# Designing a nanobody against a Planctomycetota ferredoxin

The target is a ferredoxin from a Planctomycetota bacterium.

Target sequence: MNAHAGADAVAGWRVIASLAENPPMTISTAWIDEGCIGCGACATVCPQVFVLPMSDAEIAGSARADGLTGTNREQRSALHAHIVAECGDEIEEAAAGCPVDVIRLVA

Starting nanobody, numbered sequentially along the chain: QVQLVESGGGLVRTGGSLRLSCAASGSIRSILIVKWYRQAPGLQREWIATIVGDELVGYASSVEGRFTGSRENEETVYLYLNNLEPEDTAVYYCEVVFRGRGLRYWGQGTQVTVSS

Co-folded model of the target and the binder:
Amino acid sequence: MNAHAGADAVAGWRVIASLAENPPMTISTAWIDEGCIGCGACATVCPQVFVLPMSDAEIAGSARADGLTGTNREQRSALHAHIVAECGDEIEEAAAGCPVDVIRLVA
Amino acid sequence: QVQLVESGGGLVRTGGSLRLSCAASGSIRSILIVKWYRQAPGLQREWIATIVGDELVGYASSVEGRFTGSRENEETVYLYLNNLEPEDTAVYYCEVVFRGRGLRYWGQGTQVTVSS
Repeated sequence: MNAHAGADAVAGWRVIASLAENPPMTISTAWIDEGCIGCGACATVCPQVFVLPMSDAEIAGSARADGLTGTNREQRSALHAHIVAECGDEIEEAAAGCPVDVIRLVA
Repeated sequence: QVQLVESGGGLVRTGGSLRLSCAASGSIRSILIVKWYRQAPGLQREWIATIVGDELVGYASSVEGRFTGSRENEETVYLYLNNLEPEDTAVYYCEVVFRGRGLRYWGQGTQVTVSS
């Protein structure tokens, strides 16, 4: 939420406490809930993990321990350790950038 | 402290154009993702466009072909609204994700009013 300023006090901007001091999460798995709109932002940000093989986002089998491509919603397969090590920041960026907030990450 | 400001709104006639600005200050990181939303009075917030880096990667069908984006620099991104219609009247918000972190920042919005 906005830190201190109410809606009437600070028009057109807000002050956000720095969250950069907190370490990034160490991701164990990711999946995609219902509601993807097919915008492609996640695959643009992190193509090693996110793909759109038809029109909606899926998690690439090459990134998953079970090797399956799909939403991972039911399987919840872990991501490969090397994927998390190489792409963890990009996975978080992709999730934060989802306009419909359907990308889920668990540490 | 990071501060995020939308600007460039105003009153324009049907068929007109505006350039909205999404500007960040206080961050040492560059903008990676800009999501634009709008909210008309009494309606729910509507996603309208997403820009990753310099590239418009997606947009809502309601704005297809009329809105484009560009990046001015690492701290400022524009949204060009063309061929505006009264139905585009709303408060426009940007939400940004900076490179290197999955943290989101959201501004207070800029009013766009399109008269017939």

All structures and outcomes here are computed predictions of the interface, and none has been tested by experiment.

## CDR1 and CDR2 near the target's Pro99 and Glu93

What happens when the binder's Lys35, in CDR1, becomes leucine?

The p.Lys35Leu mutant outperforms the starting nanobody in silico and becomes the working design. Lysine hydrogen-bonds to the target backbone at Ala96 and Cys98 while lying against Gly97 and Pro99. Leucine keeps only the packing. The binder resettles, and its Arg104 picks up the bond to Cys98, although Arg104's packing against Ala96 and Arg101's bond to the target's Asn22 are lost. This largely nonpolar patch probably suits a hydrocarbon chain better than a charge.

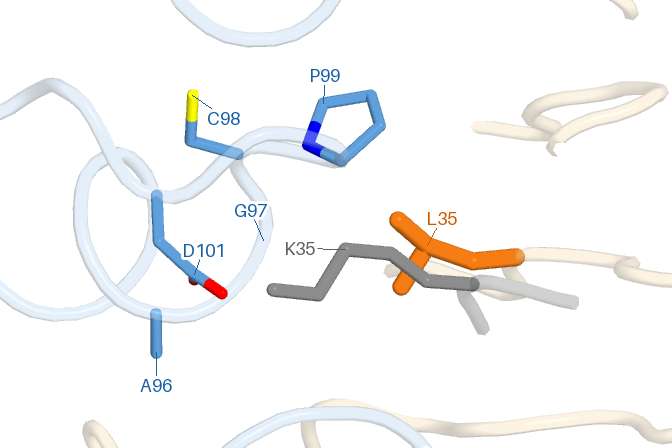
The p.Lys35Leu swap beside the target's Ala96 to Pro99 and Asp101, with the old side chain gray, the new one orange and target residues blue. Here and below, any dashes link polar atoms that lie close in one sampled model; a bond that most other predictions lack is treated as absent in the text.

How does tyrosine fare in place of the binder's Thr50, in CDR2?

With p.Thr50Tyr, the binder scores far below the working design. Threonine only grazes the target's Ala41 and Pro99, whereas tyrosine presses against Cys39 and Ala41 and hydrogen-bonds to the Cys39 backbone. The binder moves, however, and its Val57 leaves the target's Ala41 and Thr44. The ring seems too large for this space, even with a new bond to offer.

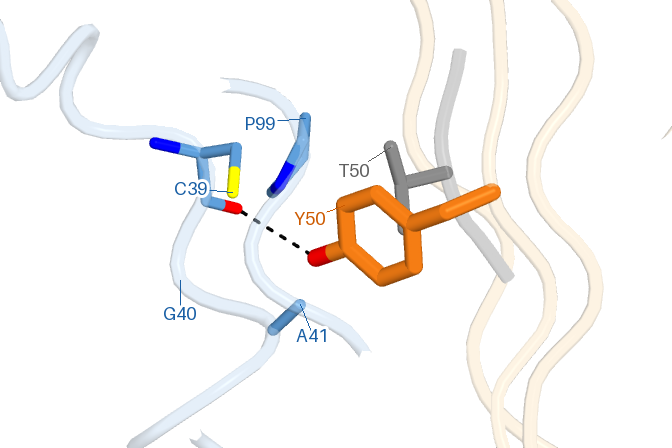
The p.Thr50Tyr swap with the target's Cys39, Gly40, Ala41 and Pro99.

What does asparagine do at the binder's position 32, in CDR1?

The p.Leu32Asn swap is predicted to be harmful. Leucine rests against the target's Glu93. Asparagine keeps that contact and adds a hydrogen bond, and the binder's Ile33 also reaches Glu93. The added contacts do not explain the decline, though an exposed glutamate already bonds well to water, so a new polar partner may gain little.

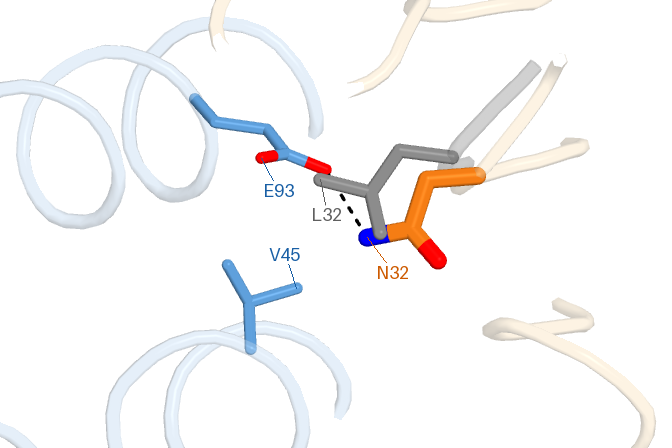
The p.Leu32Asn swap with the target's Val45 and Glu93.

## CDR1 and CDR3 along the target's Glu93 helix

What comes of changing the binder's Val34, in CDR1, together with Leu103, in CDR3?

The p.Val34Thr + p.Leu103Val mutant is superior by the score and takes over as the working design. Neither valine nor threonine at position 34 has a lasting contact with the target. Leu103 brushes the target's Asn22 and Ala96, and the shorter valine brushes only Ala96. The binder sits a little differently, but the contacts offer no clear explanation, and neither swap can be credited alone.

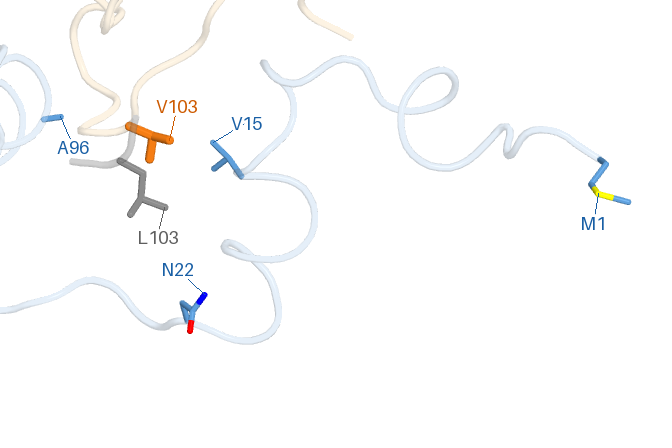
The p.Leu103Val swap with the target's Met1, Val15, Asn22 and Ala96.

Does a hydroxyl on the binder's Phe98, in CDR3, make a difference?

The p.Phe98Tyr mutant underperforms the working design in silico. Either ring makes only glancing contact with the target's Glu93, and the hydroxyl finds no bonding partner on the target. The binding position changes, but the contacts leave the loss unexplained.

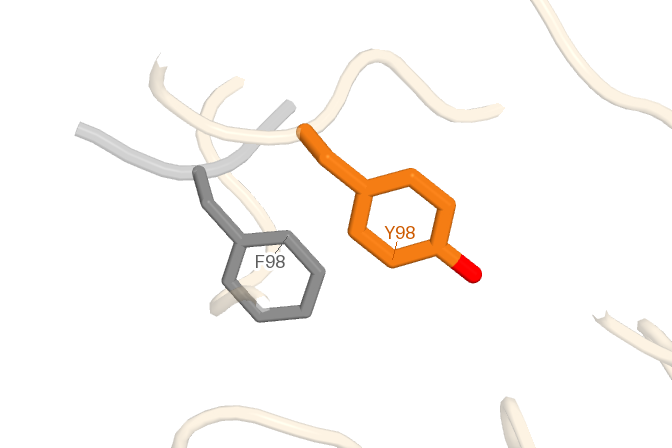
The p.Phe98Tyr swap, with no target residue near enough to be drawn.

What about an aromatic ring at the binder's position 32?

The p.Leu32Phe swap is predicted to be harmless but no improvement, so leucine stays. In the working design, Leu32 now touches the target's Val45 as well as Glu93, and phenylalanine does the same. The binder's Ile33 gains contact with Glu93 and its Arg99 forms a salt bridge there, with no net benefit. Taken with the asparagine result, this suggests that nonpolar character matters more here than exact shape.

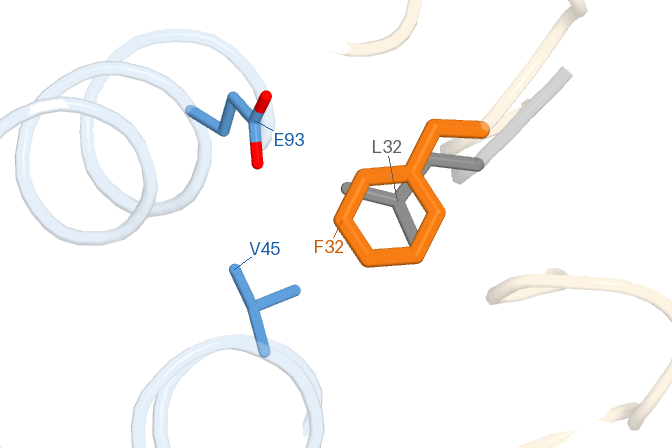
The p.Leu32Phe swap with the target's Val45 and Glu93.

How does CDR3 respond to proline at the binder's position 103?

The p.Val103Pro mutant is predicted to bind more weakly than the working design. Valine's faint contact with the target's Ala96 disappears. The binder's Arg101 reaches the target's Pro24, but its Leu35 comes off Gly97 and its Val97 comes off Glu93. Proline restricts the backbone and may reshape the loop enough to disturb these central contacts.

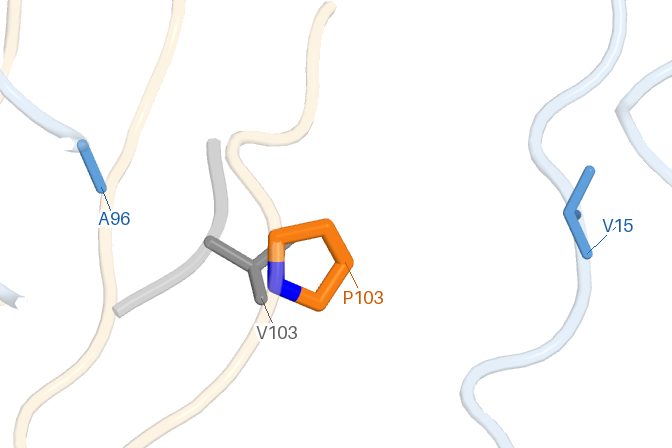
The p.Val103Pro swap with the target's Val15 and Ala96.

What is the effect of lengthening the binder's Val97, in CDR3, to isoleucine?

The p.Val97Ile mutant scores below the working design. Valine sits against Glu93 and Ala96 on the target's helix. Isoleucine keeps both and extends to Gly97, while the binder adjusts its position. Valine may already fill the available space, so that an extra carbon alters the seating more than it improves the fit.

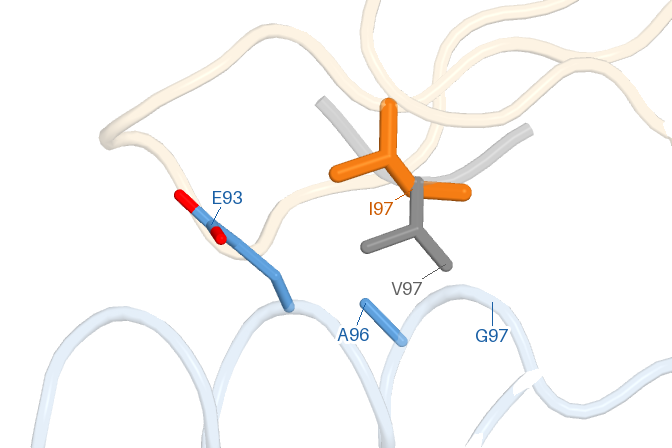
The p.Val97Ile swap with the target's Glu93, Ala96 and Gly97.

## The target's Cys39 to Val45 stretch

What if the binder's Ile33, in CDR1, and Val57, in CDR2, both become leucine?

The p.Ile33Leu + p.Val57Leu pair is inferior to the working design by the score. Ile33 spans the target's Val45 and Gly97, but leucine keeps only Gly97. At position 57, leucine adds the target's Gly40 to the existing contacts with Ala41 and Thr44. The binder's Val52 also loses Val45. Poorer cover of this nonpolar side chain is a plausible cause, though the two swaps cannot be separated.

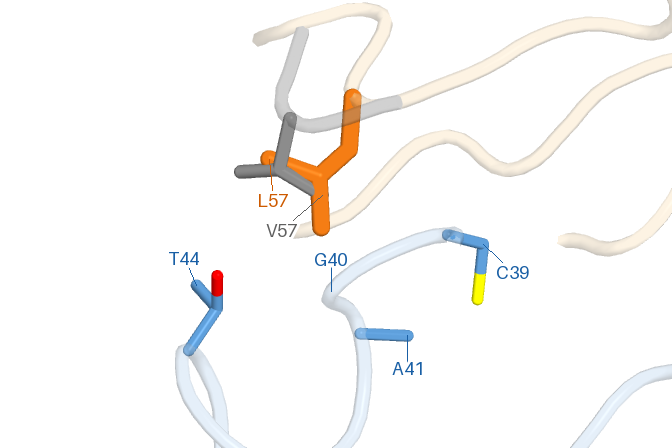
The p.Val57Leu swap with the target's Cys39, Gly40, Ala41 and Thr44.

How does the binder's position 52, in CDR2, take to tyrosine?

The p.Val52Tyr swap is predicted to be very harmful. Valine nestles against Ala41, Thr44 and Val45 on one face of a target helix. Tyrosine retains Thr44 and Val45 but loses Ala41, and the binder is displaced. A compact side chain probably follows this surface more closely than a long, rigid ring can.

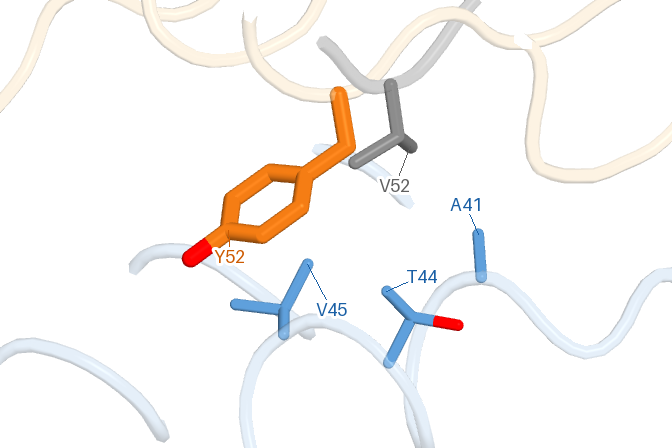
The p.Val52Tyr swap with the target's Ala41, Thr44 and Val45.

What changes when the binder's Gly58, in CDR2, becomes valine?

The p.Gly58Val mutant is predicted to bind more tightly and is the new working design. Glycine hardly reaches the target's Cys39, while valine packs against it. The contacts of CDR2 also rearrange: the binder's Glu55 meets Thr44 and its Leu56 meets Gly40 and Ala41, while its Val57 leaves Ala41 and Thr44 and its Val52 leaves Val45. The gain may come from both the new nonpolar contact and the reseated loop.

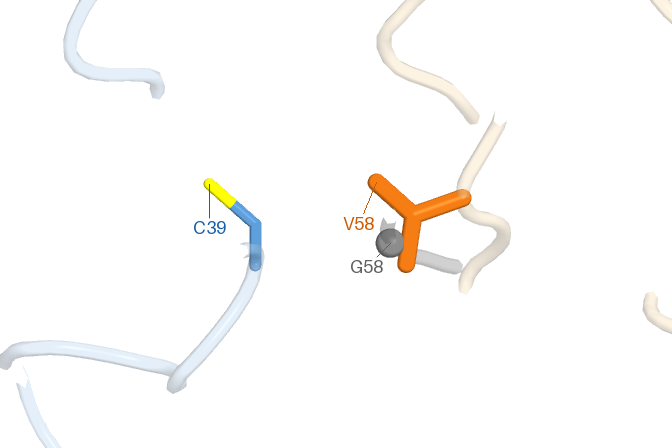
The p.Gly58Val swap with the target's Cys39.

How does phenylalanine at the binder's position 58 fare alongside leucine at 105, in CDR3?

The p.Val58Phe + p.Tyr105Leu mutant underperforms the working design by a wide margin in silico. Phenylalanine spreads from the target's Cys39 onto Gly40 and Ala41. Leu105 skims the target's Arg14 and Ala17, where tyrosine has no stable contact, and the binder's Phe98 reaches Leu19. Meanwhile, the binder's Glu55 loses Thr44, its Leu56 loses Gly40 and its Leu32 loses Val45. The ring may crowd its neighbors, but either swap could be responsible.

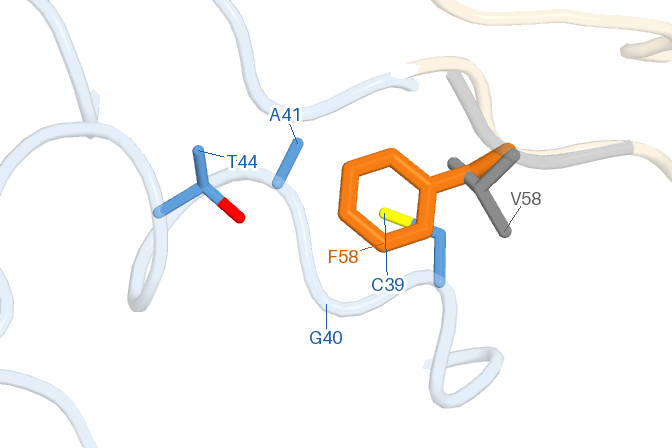
The p.Val58Phe swap with the target's Cys39, Gly40, Ala41 and Thr44, the old binder laid onto the new pose.

What does serine do at the binder's position 50?

The p.Thr50Ser mutant scores about level with the working design, which keeps threonine. Removing the methyl group ends a faint contact with the target's Ala41 and leaves the one with Pro99. Given the tyrosine result, this position seems mainly to need a small residue.

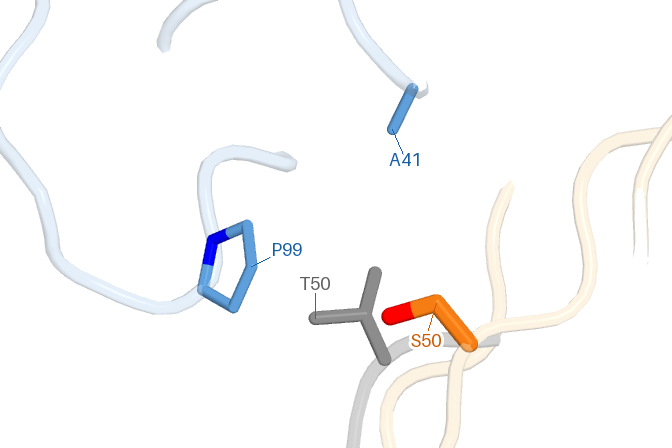
The p.Thr50Ser swap with the target's Ala41 and Pro99.

## The target's Ala96 to Pro99 patch and CDR3

What happens if lysine returns to the binder's position 35 in the current working design?

With p.Leu35Lys, the binder is predicted to bind much more weakly. Lysine keeps contact with the target's Gly97 and Pro99 and restores its bonds to the Ala96 and Cys98 backbone. The binder's Arg104 regains packing against Ala96 but loses its bond to Cys98, and its Tyr37 no longer lies against Pro99. This agrees with the first mutant: lysine may compete with Arg104, and its bonds may not repay the cost of burying a charge.

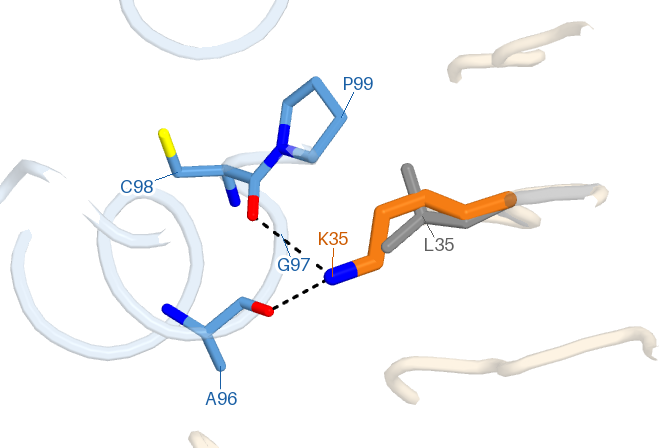
The p.Leu35Lys swap with the target's Ala96 to Pro99, the old binder laid onto the new pose.

How does methionine compare with leucine at the same binder position?

The p.Leu35Met swap is predicted to be neutral, and leucine is retained. Methionine covers the target's Gly97 and Pro99 just as leucine does. It is long and flexible like lysine but uncharged, which points to charge as lysine's likely drawback.

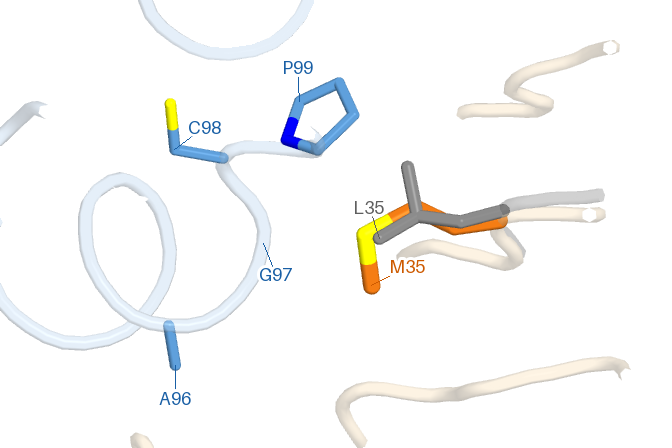
The p.Leu35Met swap with the target's Ala96 to Pro99.

And leucine in place of the binder's Val97?

The p.Val97Leu mutant is far inferior to the working design by the score. Leucine touches the target's Glu93 and Ala96, as valine does, but the binder shifts and its Leu35 loses the target's Gly97. Since isoleucine also falls short, space here appears tight. Isoleucine's milder penalty may reflect the branching near the backbone that it shares with valine.

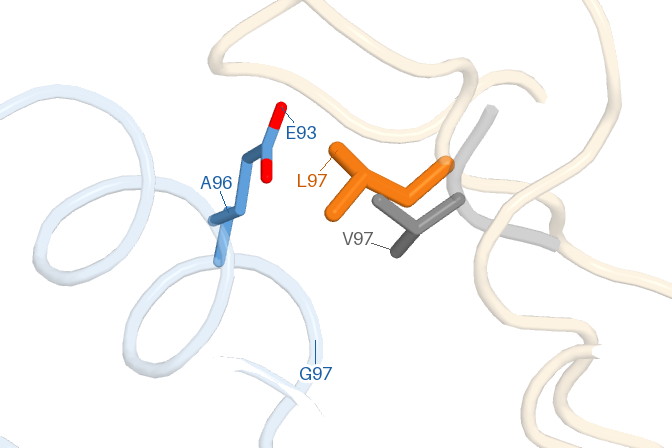
The p.Val97Leu swap with the target's Glu93, Ala96 and Gly97.

What results from valine at the binder's position 35 combined with threonine at 105?

The p.Leu35Val + p.Tyr105Thr mutant scores below the working design. Valine still meets the target's Pro99 but no longer reaches Gly97. Neither tyrosine nor threonine at 105 holds a contact with the target. Valine may be too short for this patch, although a contribution from the other swap cannot be excluded.

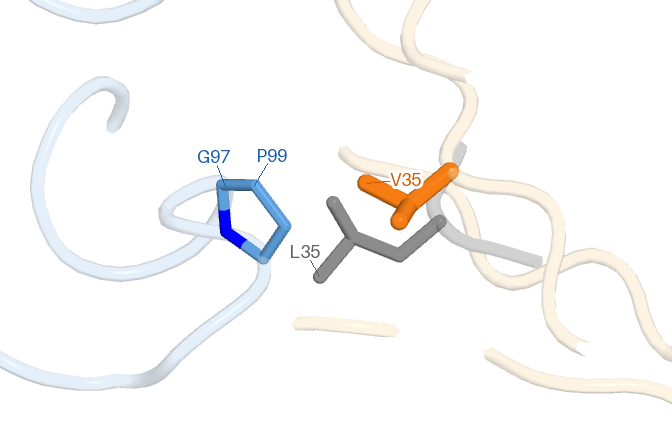
The p.Leu35Val swap with the target's Gly97 and Pro99.

How does the binder fare with leucine at 101 and proline at 105, both in CDR3?

Together, p.Arg101Leu + p.Tyr105Pro are predicted to be strongly harmful. Arg101 lies against the target's Leu19, whereas leucine leaves it and only brushes Glu93. Pro105 takes up contact with Leu19, which tyrosine does not, and the binder's Tyr37 loses its packing against Pro99. An altered loop shape could be the cause, but the individual effects are unknown.

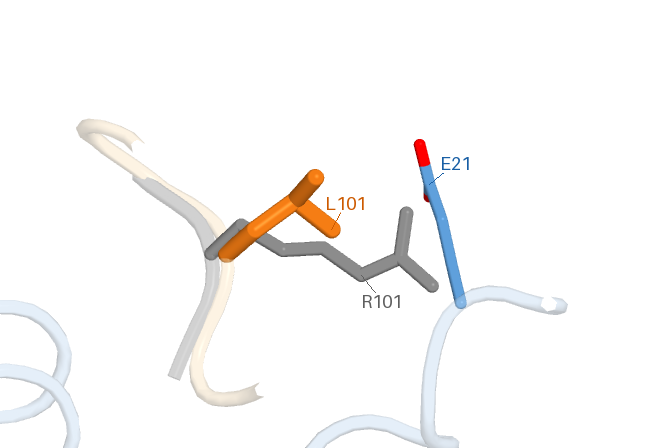
The p.Arg101Leu swap with the target's Glu21, the old binder laid onto the new pose.

## What this target wants from a binder

The best design overall carries p.Val34Thr + p.Lys35Leu + p.Gly58Val + p.Leu103Val. It scores far above the starting nanobody, and its interface is predicted with confidence.

Final sequence: QVQLVESGGGLVRTGGSLRLSCAASGSIRSILITLWYRQAPGLQREWIATIVGDELVVYASSVEGRFTGSRENEETVYLYLNNLEPEDTAVYYCEVVFRGRGVRYWGQGTQVTVSS

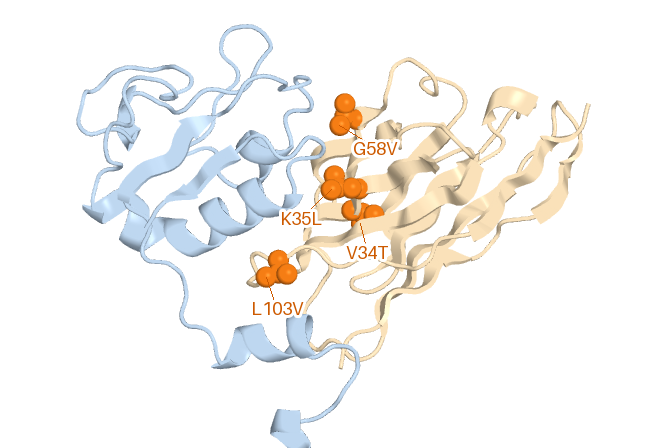
The final complex, with the target pale blue, the binder pale orange and the side chains that differ from the start shown as orange spheres.

The predictions favor close nonpolar packing on the target's Gly97 and Pro99, supplied by leucine or methionine at binder position 35. Along the neighboring helix, they favor valine at binder position 97 and leucine or phenylalanine at 32, with Ile33 spanning the target's Val45 and Gly97. On the target's Cys39 to Thr44 stretch, they favor valines at binder positions 52 and 58 and a small residue at 50, with Glu55 and Leu56 adding contacts. Thr34 and Val103 are supported only as a pair.

Other modelled contacts come from binder residues that no mutant tests. Tyr37 bonds to the Pro99 backbone, Trp47 covers Ile37, Cys39 and Pro99, and Gly100 bonds to Glu93. Arg104 bonds to the Ala96 and Cys98 backbone and forms a salt bridge with Asp101.

The predictions disfavor lysine at binder position 35, asparagine at 32, tyrosine at 50, 52 or 98, isoleucine or leucine at 97, and proline at 103. Every mutant that replaces the binder's Tyr105 also scores lower, but always with another swap present, so its role remains open. Overall, they favor side chains sized to fit the surface over added bulk or extra hydrogen bonds.